# Fitting a nanobody to a strand and helix of a thioredoxin domain

This site on a thioredoxin domain-containing protein from Bacilli mixes oil with charge. A strand with free backbone hydrogen-bonding groups lies beside a helix, and their hydrophobic side chains sit among lysines, arginines and acids. A binder has to cover the nonpolar surface without stranding those polar groups.

Target sequence: MEPFKELPNMNEIEAFVLNHKLAFLFISKPNCSVCHSLLPQIKTVMKQYPQIKTGQVNTDHVPEIAGRYNIFTVPVLILFYQGKEYLREARFVPIAPFNEKIKRIVDGVNN

Starting nanobody: QVQLVETGGGLVQTGGSLRLSCKASGRPLSDYVVGWFRQAPGKERDFVAKIKWSDGSTTYADSVKGRFTISRDNASNMVYLLMNNLKPEDTAVYYCAARLGFLVGSTSELFYFYWGQGTQVTVSS

Folding the sequences together gives this model.
Amino acid sequence: MEPFKELPNMNEIEAFVLNHKLAFLFISKPNCSVCHSLLPQIKTVMKQYPQIKTGQVNTDHVPEIAGRYNIFTVPVLILFYQGKEYLREARFVPIAPFNEKIKRIVDGVNN
Amino acid sequence: QVQLVETGGGLVQTGGSLRLSCKASGRPLSDYVVGWFRQAPGKERDFVAKIKWSDGSTTYADSVKGRFTISRDNASNMVYLLMNNLKPEDTAVYYCAARLGFLVGSTSELFYFYWGQGTQVTVSS
């Protein structure tokens, strides 16, 4: 699966979350300057963890995601483990602490 | 990585008390939540209690609230489960477990990465 492939509907999003041991969603919208600034930095971090499958969701294309995953602002970053929400970050995400959290999760899952 | 070892299990009469101990080693516990789970024969492993190391806050399963107390000793990296007014349904293997404190809140065992080998508690009629 291509890194950060856009998931175009709720069925594909739910399948993505359930079908990967570690699944990461970047949830955003087109007119979001914070989202545009953050995404390249998140892509760089996540390249270090190929075991985490990554996708992105445009809330303009999938408005029902707000109700399904309790999205109140964008961007929202959600890491799932075996279909369960493990880590959630929203809006302004400091990169170094984010990377440390991901590393510790990956290390713990591989225990 | 964190290693956990439980001690203090045994046989006790209904209404009795036991204190379980969990010794943690390998990493400081400051960023962790430590919990106790139990598994009766043929049953799923159930949440019992947890303590967040950083602030000492605790959560208990409804079935043990008021009877069990979880506590920590920061200096010795120990976690304790004091079990009072024990009942036959408390019979189980008790496990100490640890999870990262920054994860989304949950009592599910799926969130716990590190587990001890367990200690048997048997409550007789």

All structures are computed, and every change in binding reflects a model's assessment of the interface rather than a measurement. Numbering is sequential along each chain, with no antibody scheme applied.

The nanobody's CDR3 lies across the target's strand (Lys84 to Leu87) and helix (Lys101 to Val109), while CDR1 meets target Arg104. Every substitution is in the binder, and each design is compared with the baseline, the best design so far.

## Tyrosine 32 to glutamate, leucine 110 to isoleucine, phenylalanine 111 to aspartate

This design brings a large loss in predicted affinity, with no reliable pose. Phe111 in CDR3 ordinarily covers target Lys84 and Tyr86, which a small acid probably cannot do, though the other substitutions may contribute.

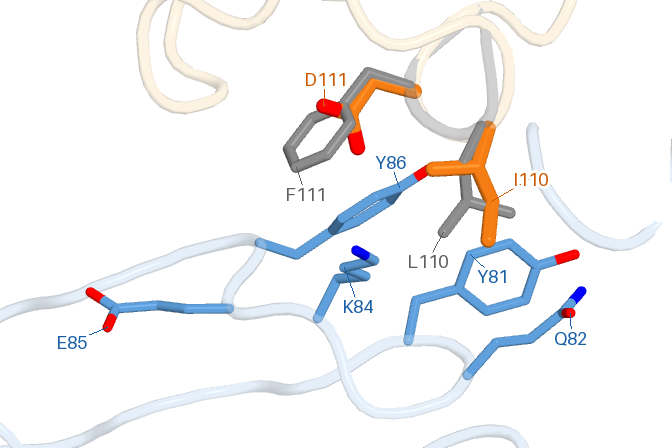
Leucine 110 to isoleucine and phenylalanine 111 to aspartate, overlaid on the baseline pose near target Tyr81, Lys84 and Tyr86, with old side chains gray, new ones orange and target residues blue. Each close-up shows one of several predicted models, with close polar atoms joined by dashes; only those that persist from model to model count as bonds in the text.

## Serine 108 to aspartate, tyrosine 112 to phenylalanine

By prediction, this variant may well bind as tightly as the baseline, which stays. Both CDR3 positions start without steady contacts. Asp108 gains a salt bridge to target Lys84, Phe112 remains unengaged, and binder Phe111 reaches target Glu85. Exposed ion pairs often repay little beyond the water they displace.

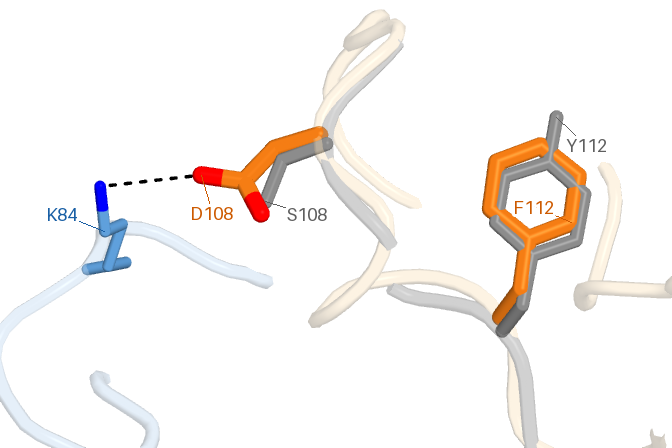
Serine 108 to aspartate and tyrosine 112 to phenylalanine, with target Lys84.

## Aspartate 31 to alanine, phenylalanine 102 to leucine, phenylalanine 111 to leucine

These substitutions are likely a major setback, and no convincing complex emerges. They remove CDR1's salt bridge to target Arg104 and two aromatic rings, including Phe102, which spans target Leu87, Lys101, Arg104 and Ile105. Any of these losses could be responsible.

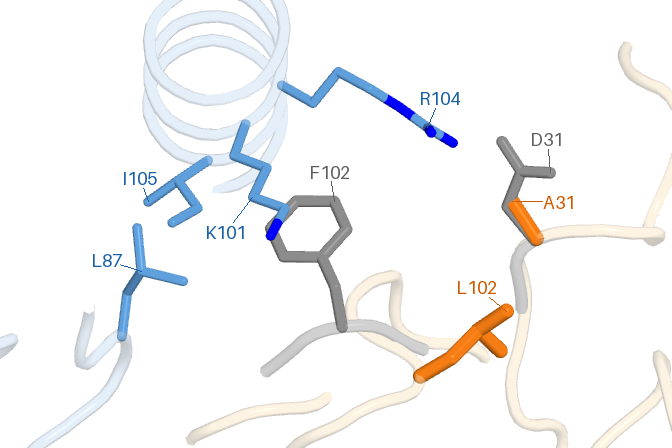
Phenylalanine 102 to leucine and aspartate 31 to alanine, overlaid near target Leu87, Lys101, Arg104 and Ile105.

## Valine 104 to glutamine, phenylalanine 111 to histidine

Predicted affinity comes out far behind the baseline. Gln104 hydrogen-bonds to target Glu85 but gives up valine's backbone pairing with target Tyr86 and its packing against Tyr86 and Leu87. His111 contacts target Tyr86 but leaves Lys84, and binder Phe102 and Leu110 lose some packing. The new polar contacts apparently cannot compensate.

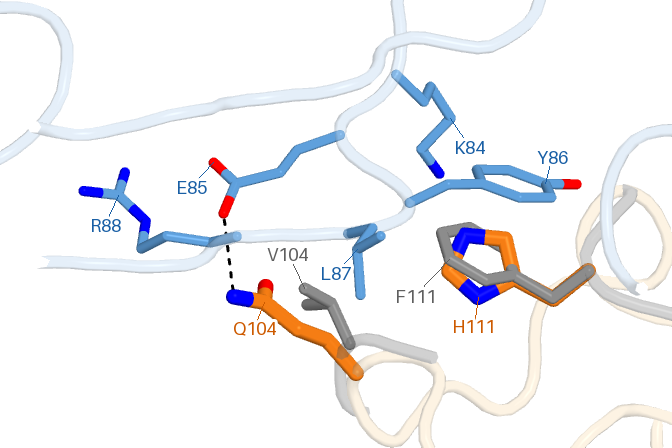
Valine 104 to glutamine and phenylalanine 111 to histidine, beside target Lys84 through Arg88.

## Proline 28 to glycine, leucine 103 to methionine

Predicted affinity rises, making this the baseline. Met103 touches target Tyr86 and Ile105 as leucine does, and position 28 in CDR1 remains unengaged. Binder Phe111 reaches target Glu85, and binder Arg27 no longer crowds target Arg104. Relieving that repulsion may help, but neither substitution is isolated.

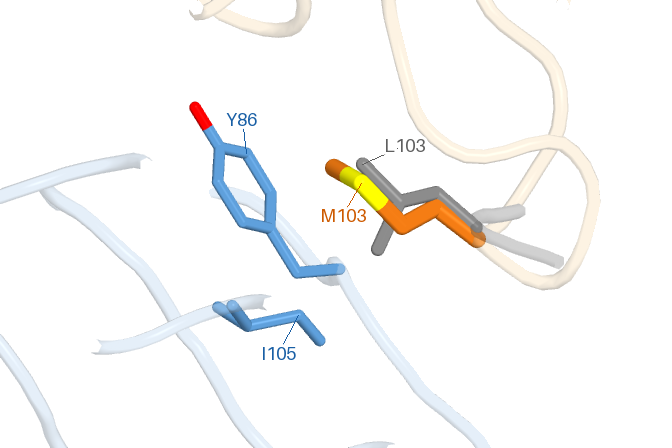
Leucine 103 to methionine, with target Tyr86 and Ile105.

## Leucine 110 to glutamate, tyrosine 114 to threonine

This variant is predicted to bind far less tightly. Glu110 keeps leucine's contacts with target Lys84 and Tyr86 but abandons Tyr81 and Gln82, while Thr114 loses tyrosine's contact with target Asn111. Binder Tyr32 also loses a hydrogen bond to target Arg104. Reduced packing is a plausible cause.

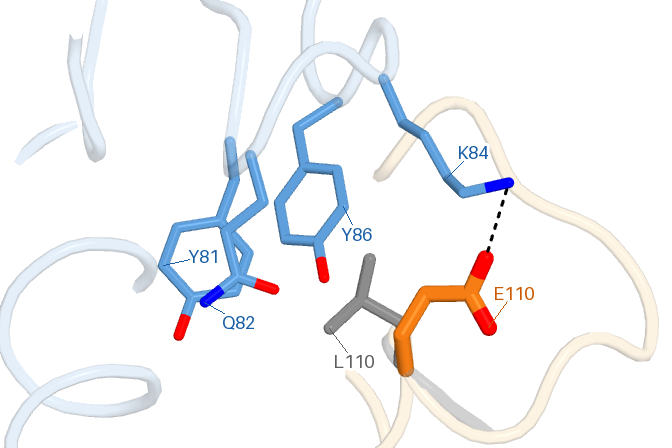
Leucine 110 to glutamate, with target Tyr81, Gln82, Lys84 and Tyr86.

## Aspartate 31 to arginine, leucine 110 to arginine

The pair is likely a severe setback, leaving no dependable pose. In the baseline arrangement, Arg31 would face target Arg104 and Arg110 would neighbor target Lys84, so both could introduce repulsion.

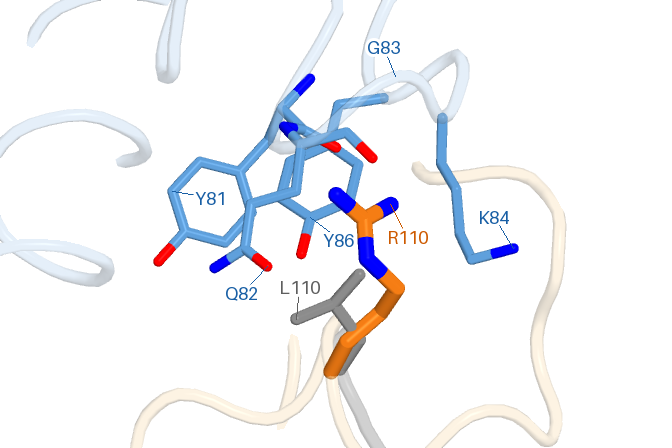
Leucine 110 to arginine, overlaid near target Tyr81, Lys84 and Tyr86.

## Aspartate 31 to glutamine, leucine 100 to methionine

Computed affinity falls well short of the baseline, and the pose is unresolved. Both original residues touch target Arg104. Methionine preserves hydrophobic character in CDR3, whereas neutral glutamine cannot form the salt bridge, making it the likelier culprit.

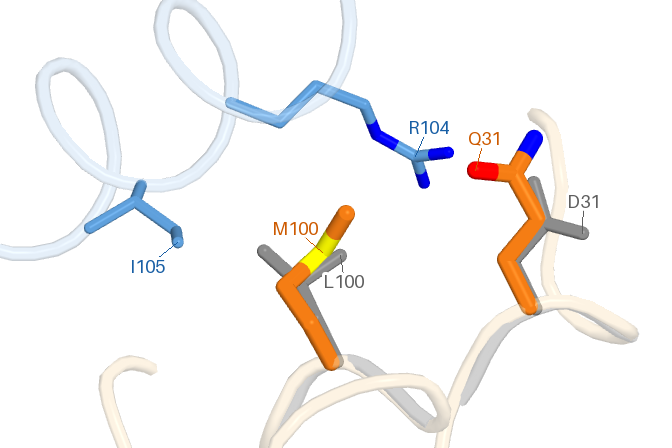
Leucine 100 to methionine and aspartate 31 to glutamine, overlaid near target Arg104 and Ile105.

## Tyrosine 32 to glutamate, methionine 103 to phenylalanine, valine 104 to isoleucine

Predicted affinity drops sharply, without a credible pose. Bulkier residues at 103 and 104 may crowd target Tyr86, and replacing Tyr32 removes its hydrogen bond to target Arg104. These effects cannot be separated.

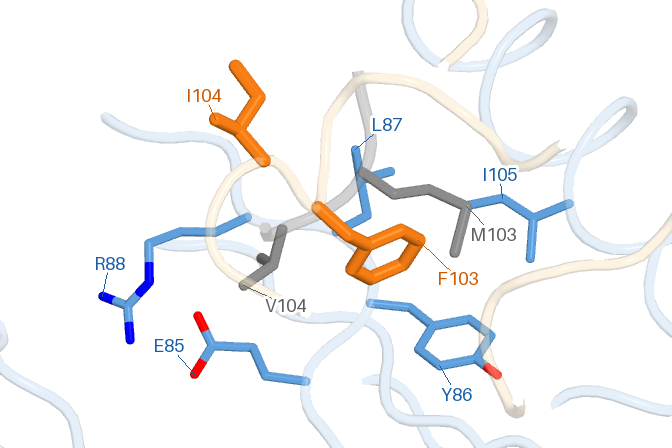
Valine 104 to isoleucine and methionine 103 to phenylalanine, overlaid near target Tyr86, Leu87 and Ile105.

## Leucine 100 to asparagine, leucine 110 to glycine

Binding is expected to be much weaker, and the model finds no settled placement. Asparagine offers less nonpolar surface to target Arg104, and glycine has no side chain to lay against target Tyr81, Gln82 and Lys84.

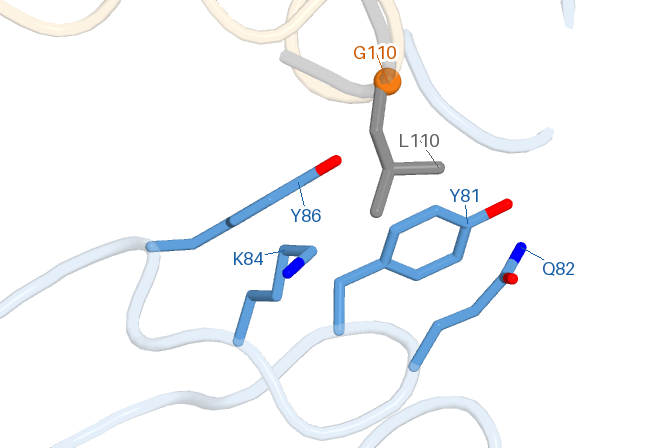
Leucine 110 to glycine, overlaid near target Tyr81, Gln82 and Lys84.

## Serine 57 to threonine, valine 104 to proline

This design is likely a large step back, with no trustworthy pose. Ser57 in CDR2 has no steady contact, so suspicion falls on proline. It lacks an amide hydrogen and could disrupt Val104's backbone pairing with target Tyr86.

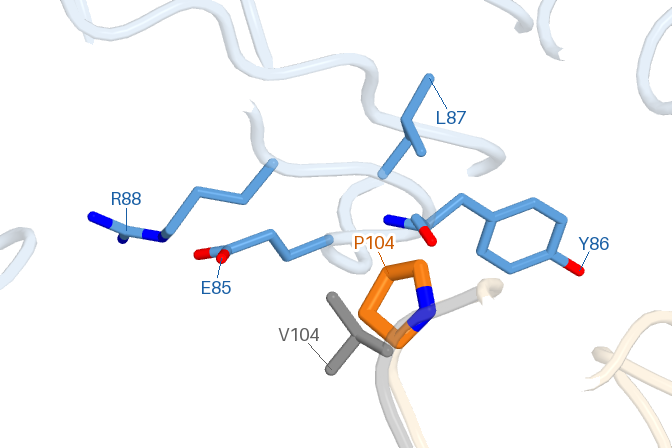
Valine 104 to proline, overlaid near target Glu85 through Arg88.

## Glycine 101 to alanine, glycine 105 to aspartate

Predicted affinity comes out ahead, and both substitutions enter the baseline. Neither CDR3 position touches the target steadily before or after, so contacts do not explain the gain. Replacing glycines may stiffen the loop in a useful shape.

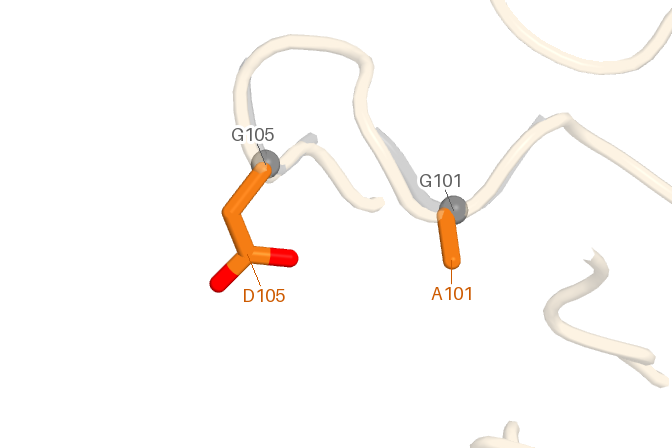
Glycine 101 to alanine and glycine 105 to aspartate, with no target residue near enough to draw.

## Valine 104 to histidine, phenylalanine 113 to serine

The prediction is a steep loss of affinity, with no reliable pose. Histidine may fit poorly against the target strand, and serine is too small to replace Phe113's packing on target Tyr86, Ile105, Gly108 and Val109.

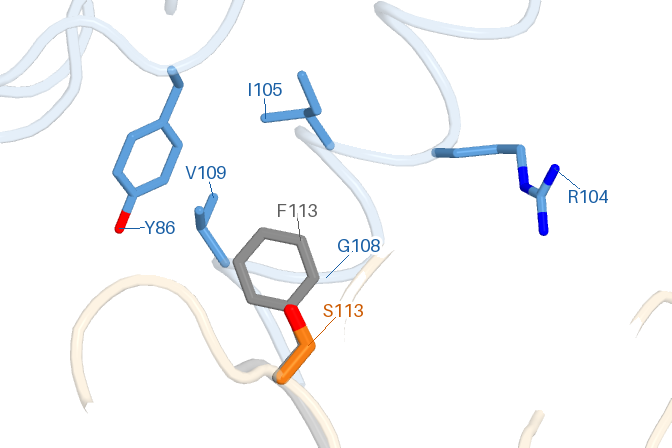
Phenylalanine 113 to serine, overlaid near target Tyr86, Ile105, Gly108 and Val109.

## Methionine 103 to leucine, threonine 107 to asparagine, leucine 110 to isoleucine

This variant may well match the baseline's predicted affinity, and is not carried forward. Leu103 and Ile110 retain their predecessors' contacts, and position 107 stays unengaged. Similar aliphatic residues appear interchangeable here, which cautions against crediting methionine for the earlier gain.

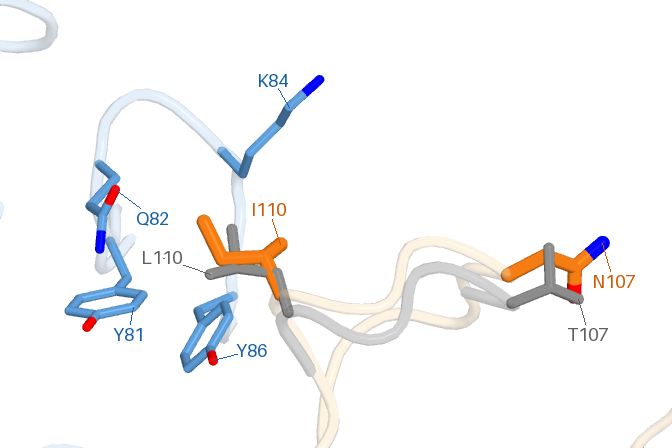
Leucine 110 to isoleucine and threonine 107 to asparagine, with target Tyr81, Gln82, Lys84 and Tyr86.

## Serine 108 to aspartate, tyrosine 112 to phenylalanine, phenylalanine 113 to arginine

The combination is likely an improvement and becomes the baseline. Asp108 again pairs with target Lys84. Arg113 trades much of phenylalanine's packing for contact with target Tyr81 and hydrogen bonds to the backbone of target Gly108 and Val109. Binder Tyr114 gains contact with target Gly108, though binder Tyr32 loses its hydrogen bond.

The first two substitutions made little difference on an earlier baseline, which points to arginine. Its positive charge should suit the exposed carbonyls at the helix's end.

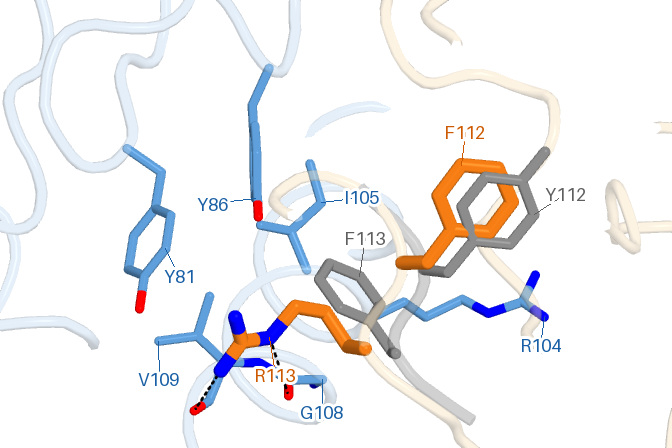
Phenylalanine 113 to arginine and tyrosine 112 to phenylalanine, with target Tyr81, Tyr86, Gly108 and Val109.

## Phenylalanine 102 to leucine, leucine 110 to asparagine

Modelled affinity lands far below the baseline, with no convincing complex. Leucine may underfill the space between target Leu87 and the helix, while asparagine puts a polar group against target Tyr81.

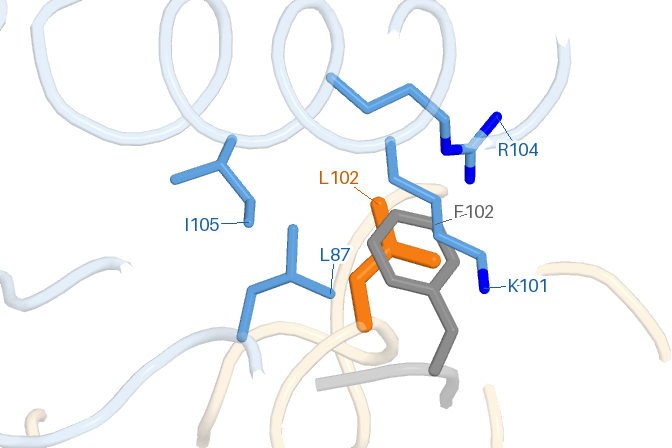
Phenylalanine 102 to leucine, with target Leu87, Lys101, Arg104 and Ile105.

## Tyrosine 32 to lysine, leucine 110 to isoleucine

Predicted affinity declines. Tyr32 only grazes target Arg104, whereas lysine brings a like charge close to it. Ile110 loses contact with target Lys84, and binder Asp31, Arg113 and Tyr114 shed some packing. Since isoleucine was tolerated earlier, lysine is the stronger suspect.

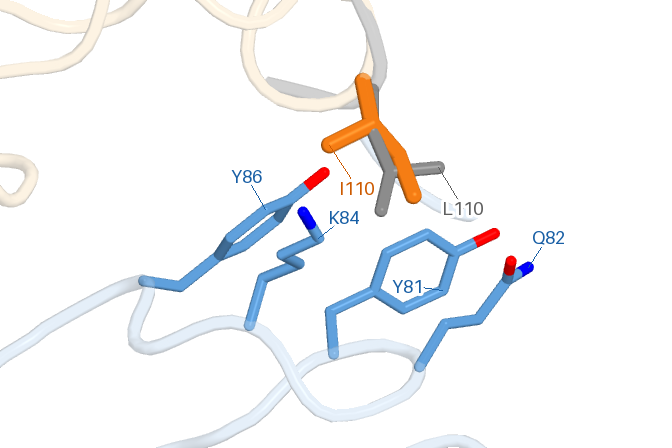
Leucine 110 to isoleucine, with target Tyr81, Gln82, Lys84 and Tyr86.

## Valine 104 to threonine, tyrosine 114 to glutamate

This variant is predicted to bind much more weakly, and in a different pose. Thr104 leaves the strand and hydrogen-bonds to the backbone of target Gly108. Glu114 loses tyrosine's packing on target Gly108 and Asn111. Either added polar group could drive the shift.

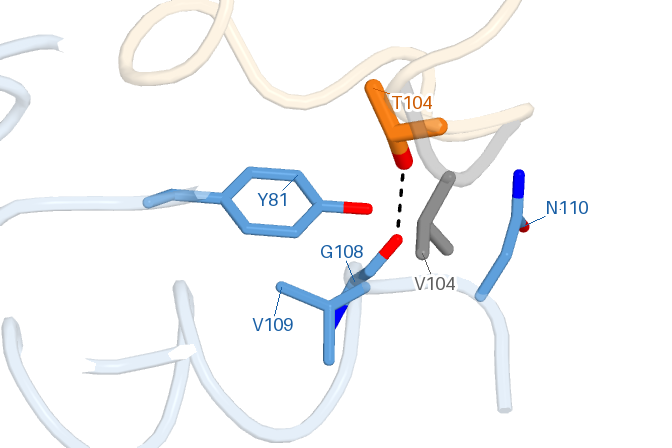
Valine 104 to threonine, with the old binder overlaid on the new pose near target Tyr81, Gly108 and Val109.

## Aspartate 31 to threonine, valine 104 to proline

These substitutions are likely a heavy setback, and no pose is dependable. Threonine forfeits the salt bridge to target Arg104, and proline again threatens the backbone pairing with target Tyr86.

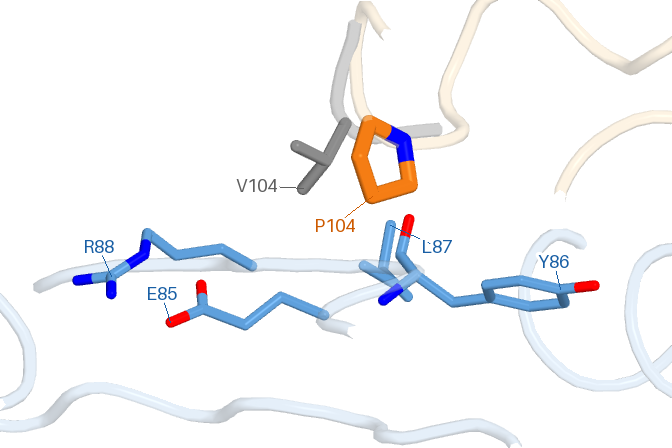
Valine 104 to proline, overlaid near target Glu85 through Arg88.

## What the predictions favor

The best design is the baseline that introduces Arg113. It carries Gly28, Ala101, Met103, Asp105, Asp108, Phe112 and Arg113, and has a confidently modelled interface with far better predicted binding than the start.

Final nanobody: QVQLVETGGGLVQTGGSLRLSCKASGRGLSDYVVGWFRQAPGKERDFVAKIKWSDGSTTYADSVKGRFTISRDNASNMVYLLMNNLKPEDTAVYYCAARLAFMVDSTDELFFRYWGQGTQVTVSS

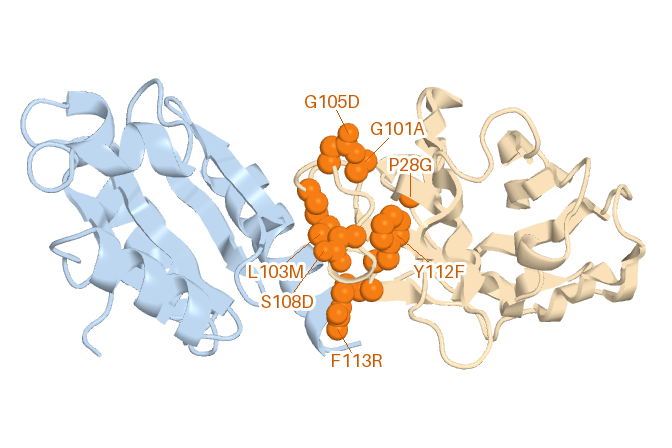
The final complex, with the target pale blue, the binder pale orange and side chains that differ from the start as orange spheres.

The predictions favor a hydrophobic CDR3 core. Binder Val104 pairs with the backbone of target Tyr86, Phe102 spans strand and helix, and Phe111 covers the strand. Position 103 accepts leucine or methionine, and 110 leucine or isoleucine, while Leu100 and Tyr114 pack along the helix and its end. Charge fits at the rim: binder Asp31 against target Arg104, Arg113 at the helix's terminal carbonyls, and Asp108 near target Lys84, although that last bridge shows no clear benefit. Replacing the glycines at binder 101 and 105 together is also favored.

Because substitutions come in groups, these preferences are inferences. They argue against positive charge facing target Arg104, removing binder Asp31, shrinking the rings at 102 and 111, polar residues or glycine at 110, and proline or polar side chains at 104.